A nanobody against 6-carboxy-5,6,7,8-tetrahydropterin synthase

The target is the bacterial enzyme 6-carboxy-5,6,7,8-tetrahydropterin synthase. The site centres on a helix bearing both charged and nonpolar side chains, flanked by a strand and by the end of a second helix with its adjoining loop.

Target sequence: MYELRVRAWFSAAHNLRQYRGKCEALHGHNYRVEVAVRGKELGAGGMLMDFGDLKAILRDILGNFDHRYLNEVPPFDVQEPSCENIARWISEEVQKRLPPGLKVFEVTVWESEDTASSFLAEP

Starting nanobody (VHH) sequence: QVQLVESGGGSVQAGGSLRLSCAASGSSISDYYNGWYRQAPGKQRELVAAIFTSGYAIYADFVKGRFTISRDNAKNTVYLQMNSLKPEDTAVYYCKATDYDETDYFGLYAYWGQGTQVTVSS

The two are predicted to dock like this:
Amino acid sequence: MYELRVRAWFSAAHNLRQYRGKCEALHGHNYRVEVAVRGKELGAGGMLMDFGDLKAILRDILGNFDHRYLNEVPPFDVQEPSCENIARWISEEVQKRLPPGLKVFEVTVWESEDTASSFLAEP
Amino acid sequence: QVQLVESGGGSVQAGGSLRLSCAASGSSISDYYNGWYRQAPGKQRELVAAIFTSGYAIYADFVKGRFTISRDNAKNTVYLQMNSLKPEDTAVYYCKATDYDETDYFGLYAYWGQGTQVTVSS
Repeated sequence: MYELRVRAWFSAAHNLRQYRGKCEALHGHNYRVEVAVRGKELGAGGMLMDFGDLKAILRDILGNFDHRYLNEVPPFDVQEPSCENIARWISEEVQKRLPPGLKVFEVTVWESEDTASSFLAEP
Repeated sequence: QVQLVESGGGSVQAGGSLRLSCAASGSSISDYYNGWYRQAPGKQRELVAAIFTSGYAIYADFVKGRFTISRDNAKNTVYLQMNSLKPEDTAVYYCKATDYDETDYFGLYAYWGQGTQVTVSS
């Protein structure tokens, strides 16, 4: 079993609609995102897939949110734009774009240097 | 920085075919993740197809083998061949180029064309 990891970032603002607390008010973050992808079989060049391709997939997805107010950008115009929901959504979108035989294992979203949420795919 | 111009849209009857072109200038398309997206009235913009520098291509589930993305690096152009068109394919189609390289850390991640209308009548 092999694993690839890539990172990218985006900057966005949000607020949580159904939560009373620090995140209820509008505020911004520089989000860091890490995606872990797993597979059993190596392809061309002894790689699961090209790192550049995986990073481009991630950057394409994040580009829809970058410099935006997340509460106005689907799916977060309906769903709460929490780190947990962001991580799950990124995992689902990356999975749709992967070659056959590759699985997203984990997506981690840092909203600050000290705080992160991860979505862990079932084994 | 790359500039993208779509062409090839128009009206066609169901079952027909169209070939969309996305001509790039300012940079080589081979340096980018290239894709086609579409947006129908009242709906969200959605991925149709994308092609990587490696030549790997992905397609949305609704394509079901009807569309083919390709790239001609010599002409600096990305194509979307659309066959067996259905009325639900009616939308504005956008070309997108996404930067693989992080050398422009503070620049845009992606560049969009202005779109080309595709209308499929029953």

Residues are numbered sequentially along each chain, not by an antibody scheme. All structures and outcomes here are computed predictions, plausible but untested by experiment.

In the starting complex, the binder's Tyr33, Phe52 and Tyr100 lie against the central helix, while its Tyr37, Lys96 and Thr98 make polar contacts with target Asp60. CDR2 extends to target Arg97 and Pro99, and CDR3 reaches target Trp9 on the strand. Each mutant is made from, and compared with, the best design so far, called the working design.

1. Mutant Y33W+D101N has lower predicted affinity than the starting design. In CDR1, Tyr33 rests on target Ala56 and Asp60, whereas Asp101 in CDR3 only grazes target Arg59. The mutant cannot be placed reliably. A bulkier indole might crowd the helix, but either replacement could be responsible.

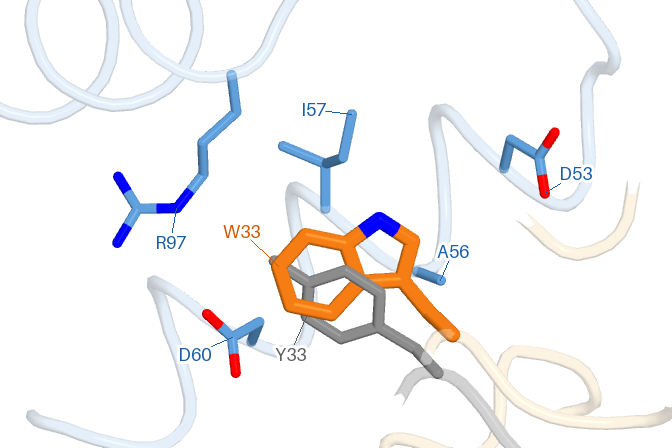
Y33W near target Ala56, Ile57 and Asp60, with the old side chain gray, the new one orange and target residues blue. Here and below, any dashes link polar atoms that lie close in one sampled model; the discussion ignores those that don't recur across predictions.

2. What Y100K does, in the model, is leave binding about as it was. Lysine in this CDR3 position keeps the packing on target Gly52 and Ala56 but loses the tyrosine's contact with target Asp53, including a hydrogen bond. Binder Thr53 gains a hydrogen bond to that aspartate, which may compensate. The replacement is not kept.

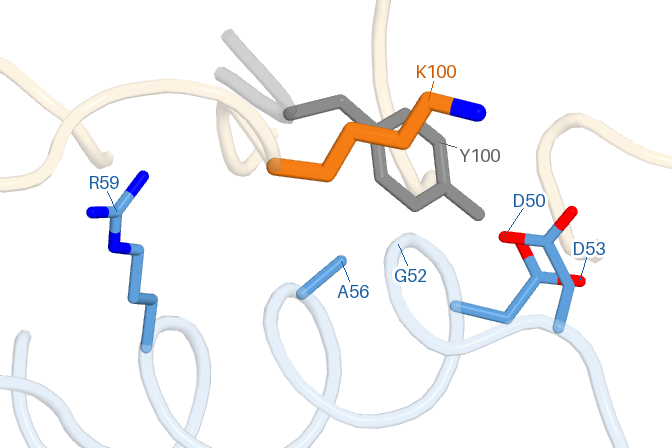
Y100K beside target Gly52, Asp53 and Ala56.

3. The I58V replacement is predicted to spare affinity for the target. Valine, one carbon smaller, touches target Arg97 from CDR2 as isoleucine does, so the extra carbon appears to add little. The working design retains isoleucine.

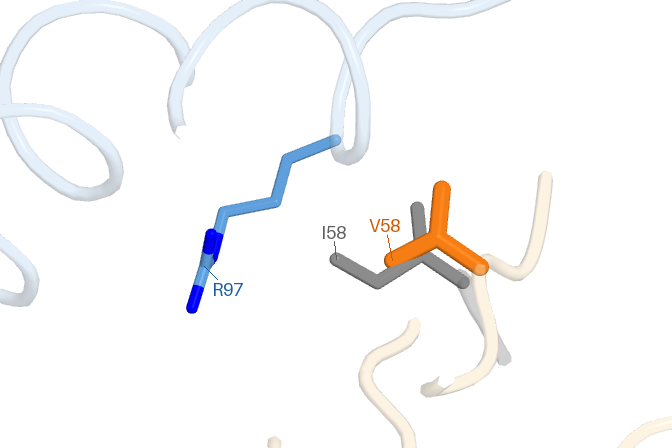
I58V next to target Arg97.

4. Mutant F52R has far lower computed affinity than the working design. Phe52 in CDR2 lies against target Asp53 and Ile57, and with arginine no dependable binding mode emerges. Although arginine could in principle pair with the aspartate, covering the nonpolar isoleucine with a ring probably matters more.

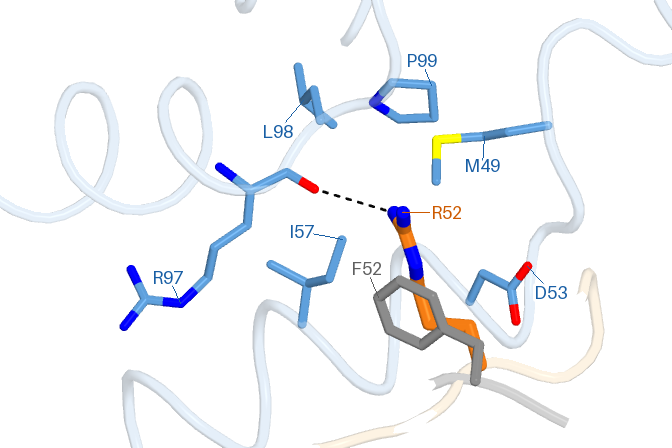
F52R among target Met49, Asp53, Ile57 and Pro99.

5. In effect, Y100L leaves modelled binding where it was. Of the tyrosine's contacts with target Gly52, Asp53 and Ala56, leucine preserves only the last. Taken with the lysine mutant, this suggests that binder position 100 needs neither a ring nor a hydroxyl. The working design is unchanged.

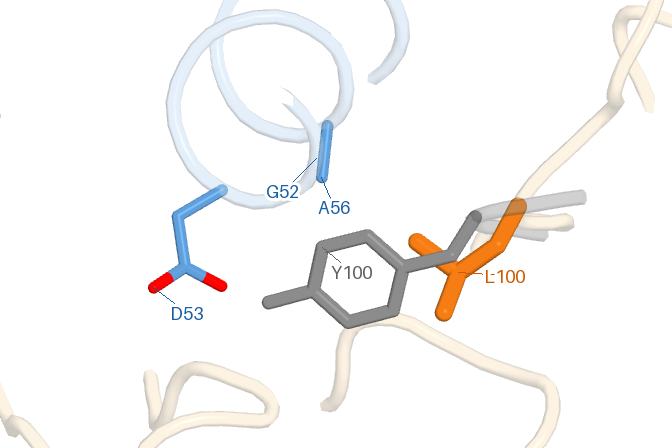
Y100L beside target Gly52, Asp53 and Ala56.

6. The Y33L+F52E pair severely compromises predicted affinity. It removes two rings that together cover target Asp53, Ala56, Ile57 and Asp60, and the resulting complex is uncertain. Glutamate near target Asp53 and Ile57 would plausibly suffer both repulsion and loss of hydration, though its effect cannot be separated from the leucine's.

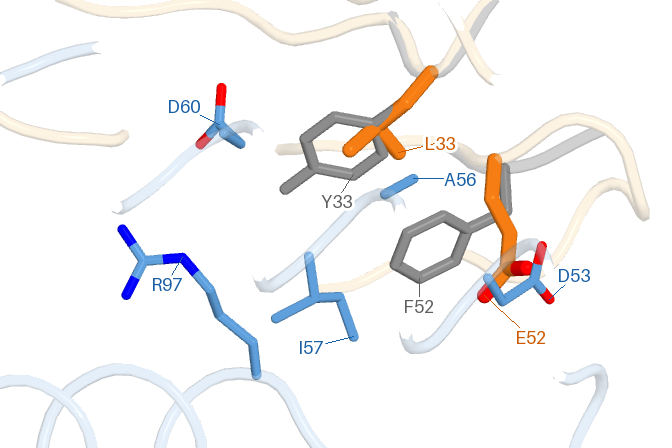
Y33L+F52E with target Asp53, Ala56, Ile57 and Asp60.

7. For mutant D99F+D101Y+Y105I, expected affinity is lower. The two CDR3 aspartates only brush target Arg59, while binder Tyr105 leans on target Trp9. Losing negative charge near the arginine or a ring against the tryptophan could each be costly, but there is no trustworthy structure to decide between them.

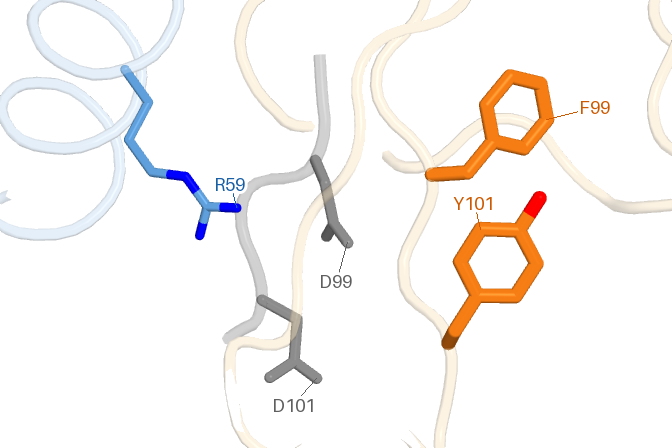
D99F and D101Y near target Arg59.

8. What Y33V+Y109G does is sharply reduce predicted binding. Binder Tyr33 covers part of the central helix, and Tyr109 in CDR3 hydrogen-bonds to the backbone of target Trp9 while packing against that residue, Arg59 and Asp66. The mutant finds no convincing position, perhaps because two separate supports shrink at once.

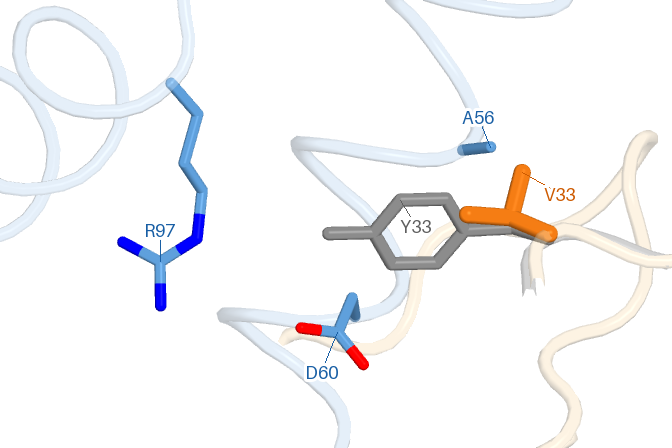
Y33V with target Ala56, Asp60 and Arg97.

9. The Y109G replacement alone compromises modelled affinity. Glycine has no side chain to reproduce the tyrosine's packing or hydrogen bond, and the binder's placement is again unsure. The loss is smaller than in the preceding mutant, implying that Y33V adds harm of its own there.

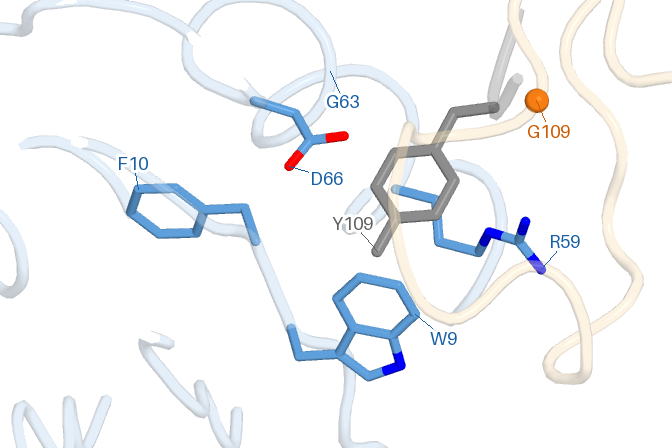
Y109G near target Trp9, Arg59 and Asp66.

10. Mutant A110T has higher predicted affinity and becomes the working design. Neither alanine nor threonine at this CDR3 position touches the target consistently, but the binder shifts. Its Tyr33 and Thr53 gain hydrogen bonds to target Asp60 and Asp53, respectively, while its Tyr100 loses the bond to target Asp53 and its Glu102 a salt bridge to target Lys55. This exchange does not clearly explain the gain.

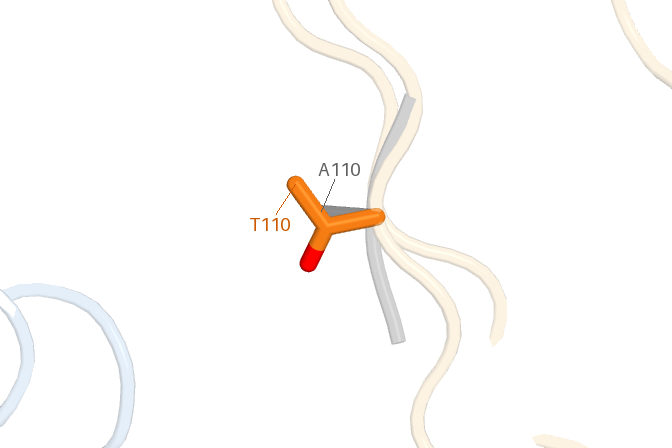
A110T, with no target residue close enough to be drawn.

11. The computed effect of I58Y is to boost binding. Isoleucine meets only target Arg97, whereas tyrosine spans target Lys96 and Arg97. Binder Tyr56 also gains contact with target Leu98, although binder Tyr33 gives up its new hydrogen bond. A broad ring probably suits the long hydrocarbon stems of the two basic residues. The replacement is carried forward.

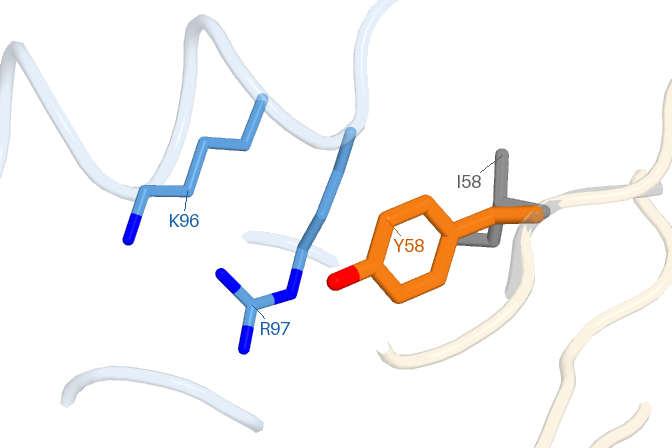
I58Y beside target Lys96 and Arg97.

12. The Y58R replacement is expected to compromise affinity severely. It trades the ring lying on target Lys96 and Arg97 for a positive charge beside two others. Repulsion is a reasonable inference, although the model offers no reliable geometry for this mutant.

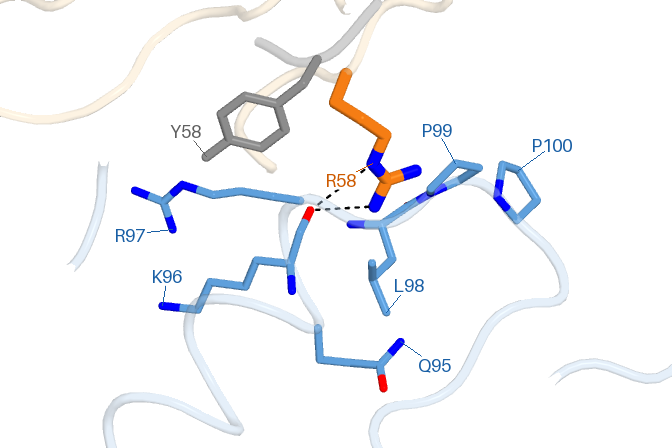
Y58R near target Lys96, Arg97 and Leu98.

13. Mutant Y56M+Y58E has lower modelled affinity than the working design. Glutamate forms a salt bridge with target Arg97 but lacks the tyrosine's contact with target Lys96. Methionine touches only target Pro99, where binder Tyr56 covers Leu98, Pro99 and Pro100. Charge pairing apparently fails to repay the packing lost with the two rings.

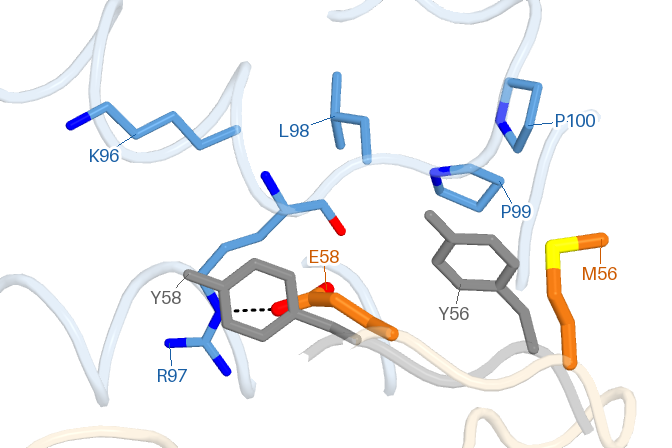
Y56M+Y58E along the target segment from Lys96 to Pro100.

14. Together, Y33L+T53V reduce predicted binding. Binder Thr53 hydrogen-bonds to target Asp53 through both backbone and side chain, while valine, similar in shape but without a hydroxyl, scarcely reaches it. The binder shifts, and its Leu33 meets target Ala56 and Asp60 in place of the tyrosine's Asp53, Ala56 and Ile57. Either change may contribute.

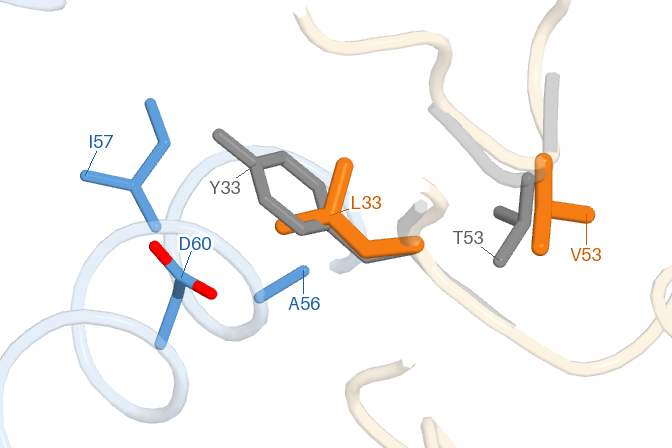
Y33L+T53V with target Ala56, Ile57 and Asp60.

15. The F106V replacement compromises computed affinity. Phe106 in CDR3 has no lasting target contact, whereas valine pairs backbone to backbone with target Trp9 and nestles among Trp9, Phe10, Arg59, Leu62, Gly63 and Asp66. The binder moves, however, and its Tyr33 and Thr53 lose packing on target Asp53, as does its Phe52 on target Met49. These losses may outweigh the new contacts, and phenylalanine stays.

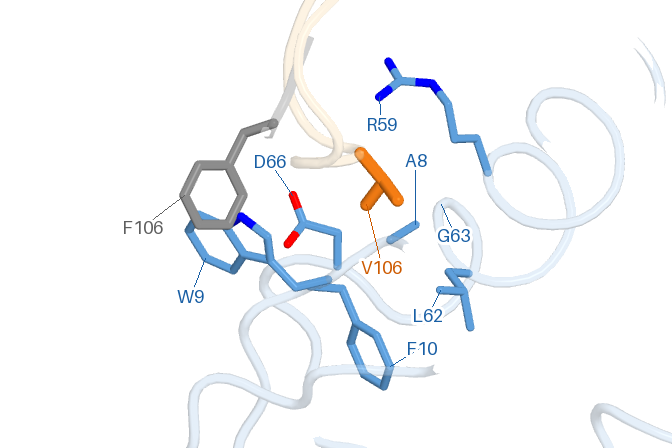
F106V among target Trp9, Phe10, Arg59, Leu62 and Asp66.

16. For mutant T53R+T98I+F106V, predicted affinity is higher, and all three replacements enter the working design. The binder shifts, with its Val106 again beside the strand. Its Arg53 keeps the threonine's backbone bond to target Asp53 and adds a salt bridge to target Asp50, while its Ser54 gains hydrogen bonds to Asp53. Binder Ile98 extends the packing from target Ala56 to Asp60. Since F106V alone is unfavorable, one or both companions make the difference, possibly by securing the helix while CDR3 engages the strand.

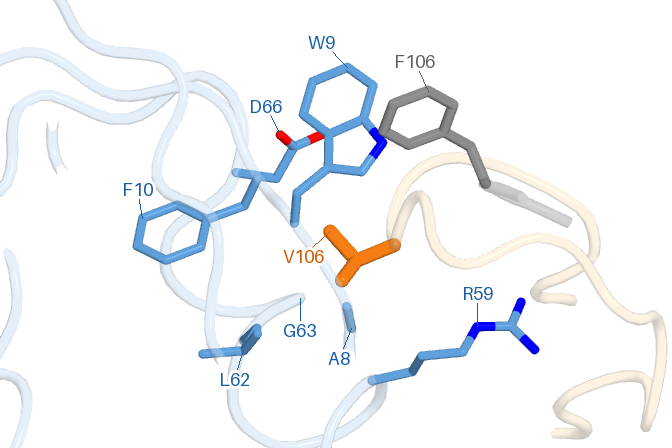
F106V in the triple mutant, with target Trp9, Phe10, Leu62 and Gly63.

17. What Y100P+E102R does, by prediction, is boost binding, and both replacements are kept. Proline gives up the tyrosine's hydrogen bond to target Asp53, sits on target Gly52 and Ala56, and bonds through its backbone to target Lys55. Binder Glu102 hardly touches that lysine, and its successor arginine has no steady partner. Binder Phe52 regains target Met49, and binder Thr103 adds a backbone bond to target Arg59. Proline may usefully stiffen CDR3, but neither replacement is tested alone.

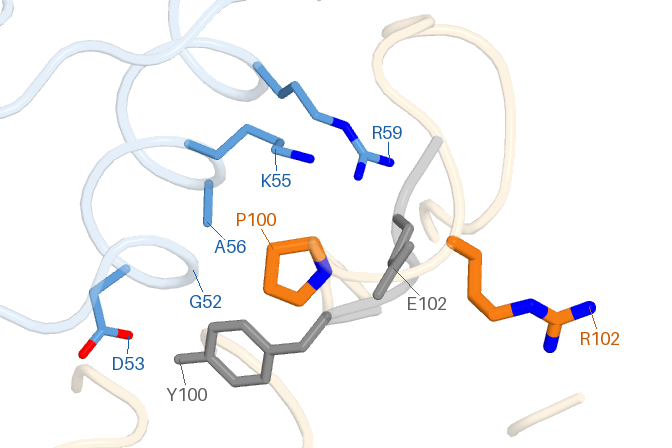
Y100P+E102R near target Gly52, Lys55, Ala56 and Arg59.

18. The S54N+Y58H+Y105F combination compromises expected affinity. Asparagine loses the serine's hydrogen bonds to target Asp53. Histidine stays on target Arg97 but exchanges packing on target Lys96 for a bond to its backbone. Phenylalanine keeps target Trp9 but, lacking a hydroxyl, forfeits bonds to target Asp66 and His67. A new salt bridge from binder Asp104 to target Lys55 seems insufficient to offset the combined losses.

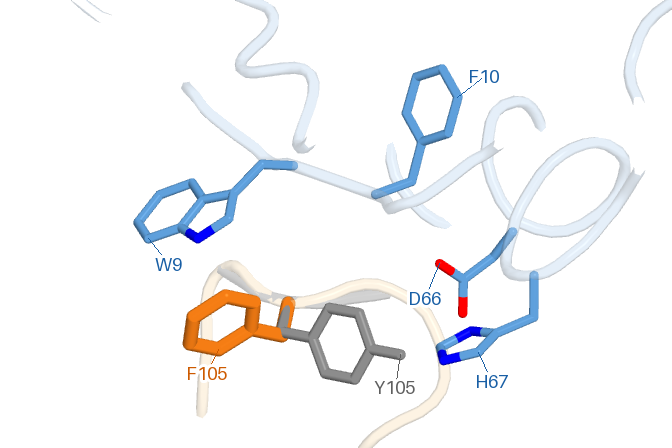
Y105F beside target Trp9, Phe10, Asp66 and His67.

The best design overall is mutant 17, which carries T53R+I58Y+T98I+Y100P+E102R+F106V+A110T and is predicted to bind far better than the starting nanobody.

Final sequence: QVQLVESGGGSVQAGGSLRLSCAASGSSISDYYNGWYRQAPGKQRELVAAIFRSGYAYYADFVKGRFTISRDNAKNTVYLQMNSLKPEDTAVYYCKAIDPDRTDYVGLYTYWGQGTQVTVSS

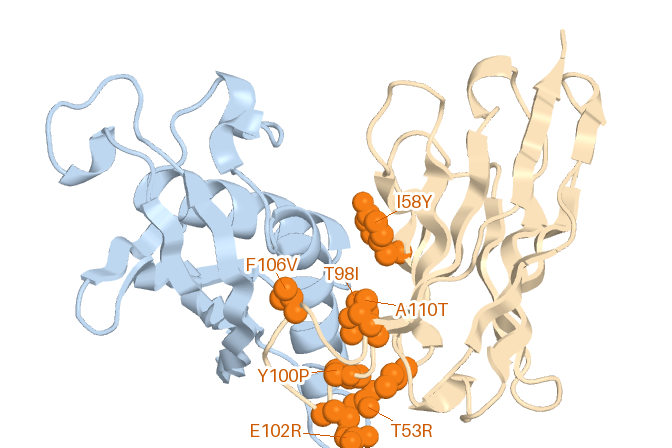
The whole final complex, with the target pale blue, the binder pale orange and side chains that differ from the start as orange spheres.

The predictions favor a binder that covers the nonpolar parts of the central helix and supplies partners for the nearby aspartates. Aromatic residues at binder positions 33 and 52 cover target Ala56, Ile57 and Met49. The binder's Tyr37 and Lys96 engage target Asp60, and its Arg53 and Ser54 engage target Asp50 and Asp53. On the target segment from Lys96 to Pro100, tyrosines at binder positions 56 and 58 are preferred, with the clearest evidence at 58.

In CDR3, the favored arrangement sets Ile98 and Pro100 on the helix, pairs the backbones of Asp104 and Val106 with target Trp9, and offers the Tyr105 hydroxyl to target Asp66 and His67. Binder position 100 tolerates varied side chains, and Thr110 helps without steady contact. Binder Tyr109 matters in the starting arrangement but is not among the final contacts.

The predictions argue against charge at binder position 52, positive charge at 58, and combinations that strip rings or hydroxyls from the interface. They also caution against judging a replacement by its new contacts alone: valine at binder position 106 is favored only in company with the replacements at 53 and 98.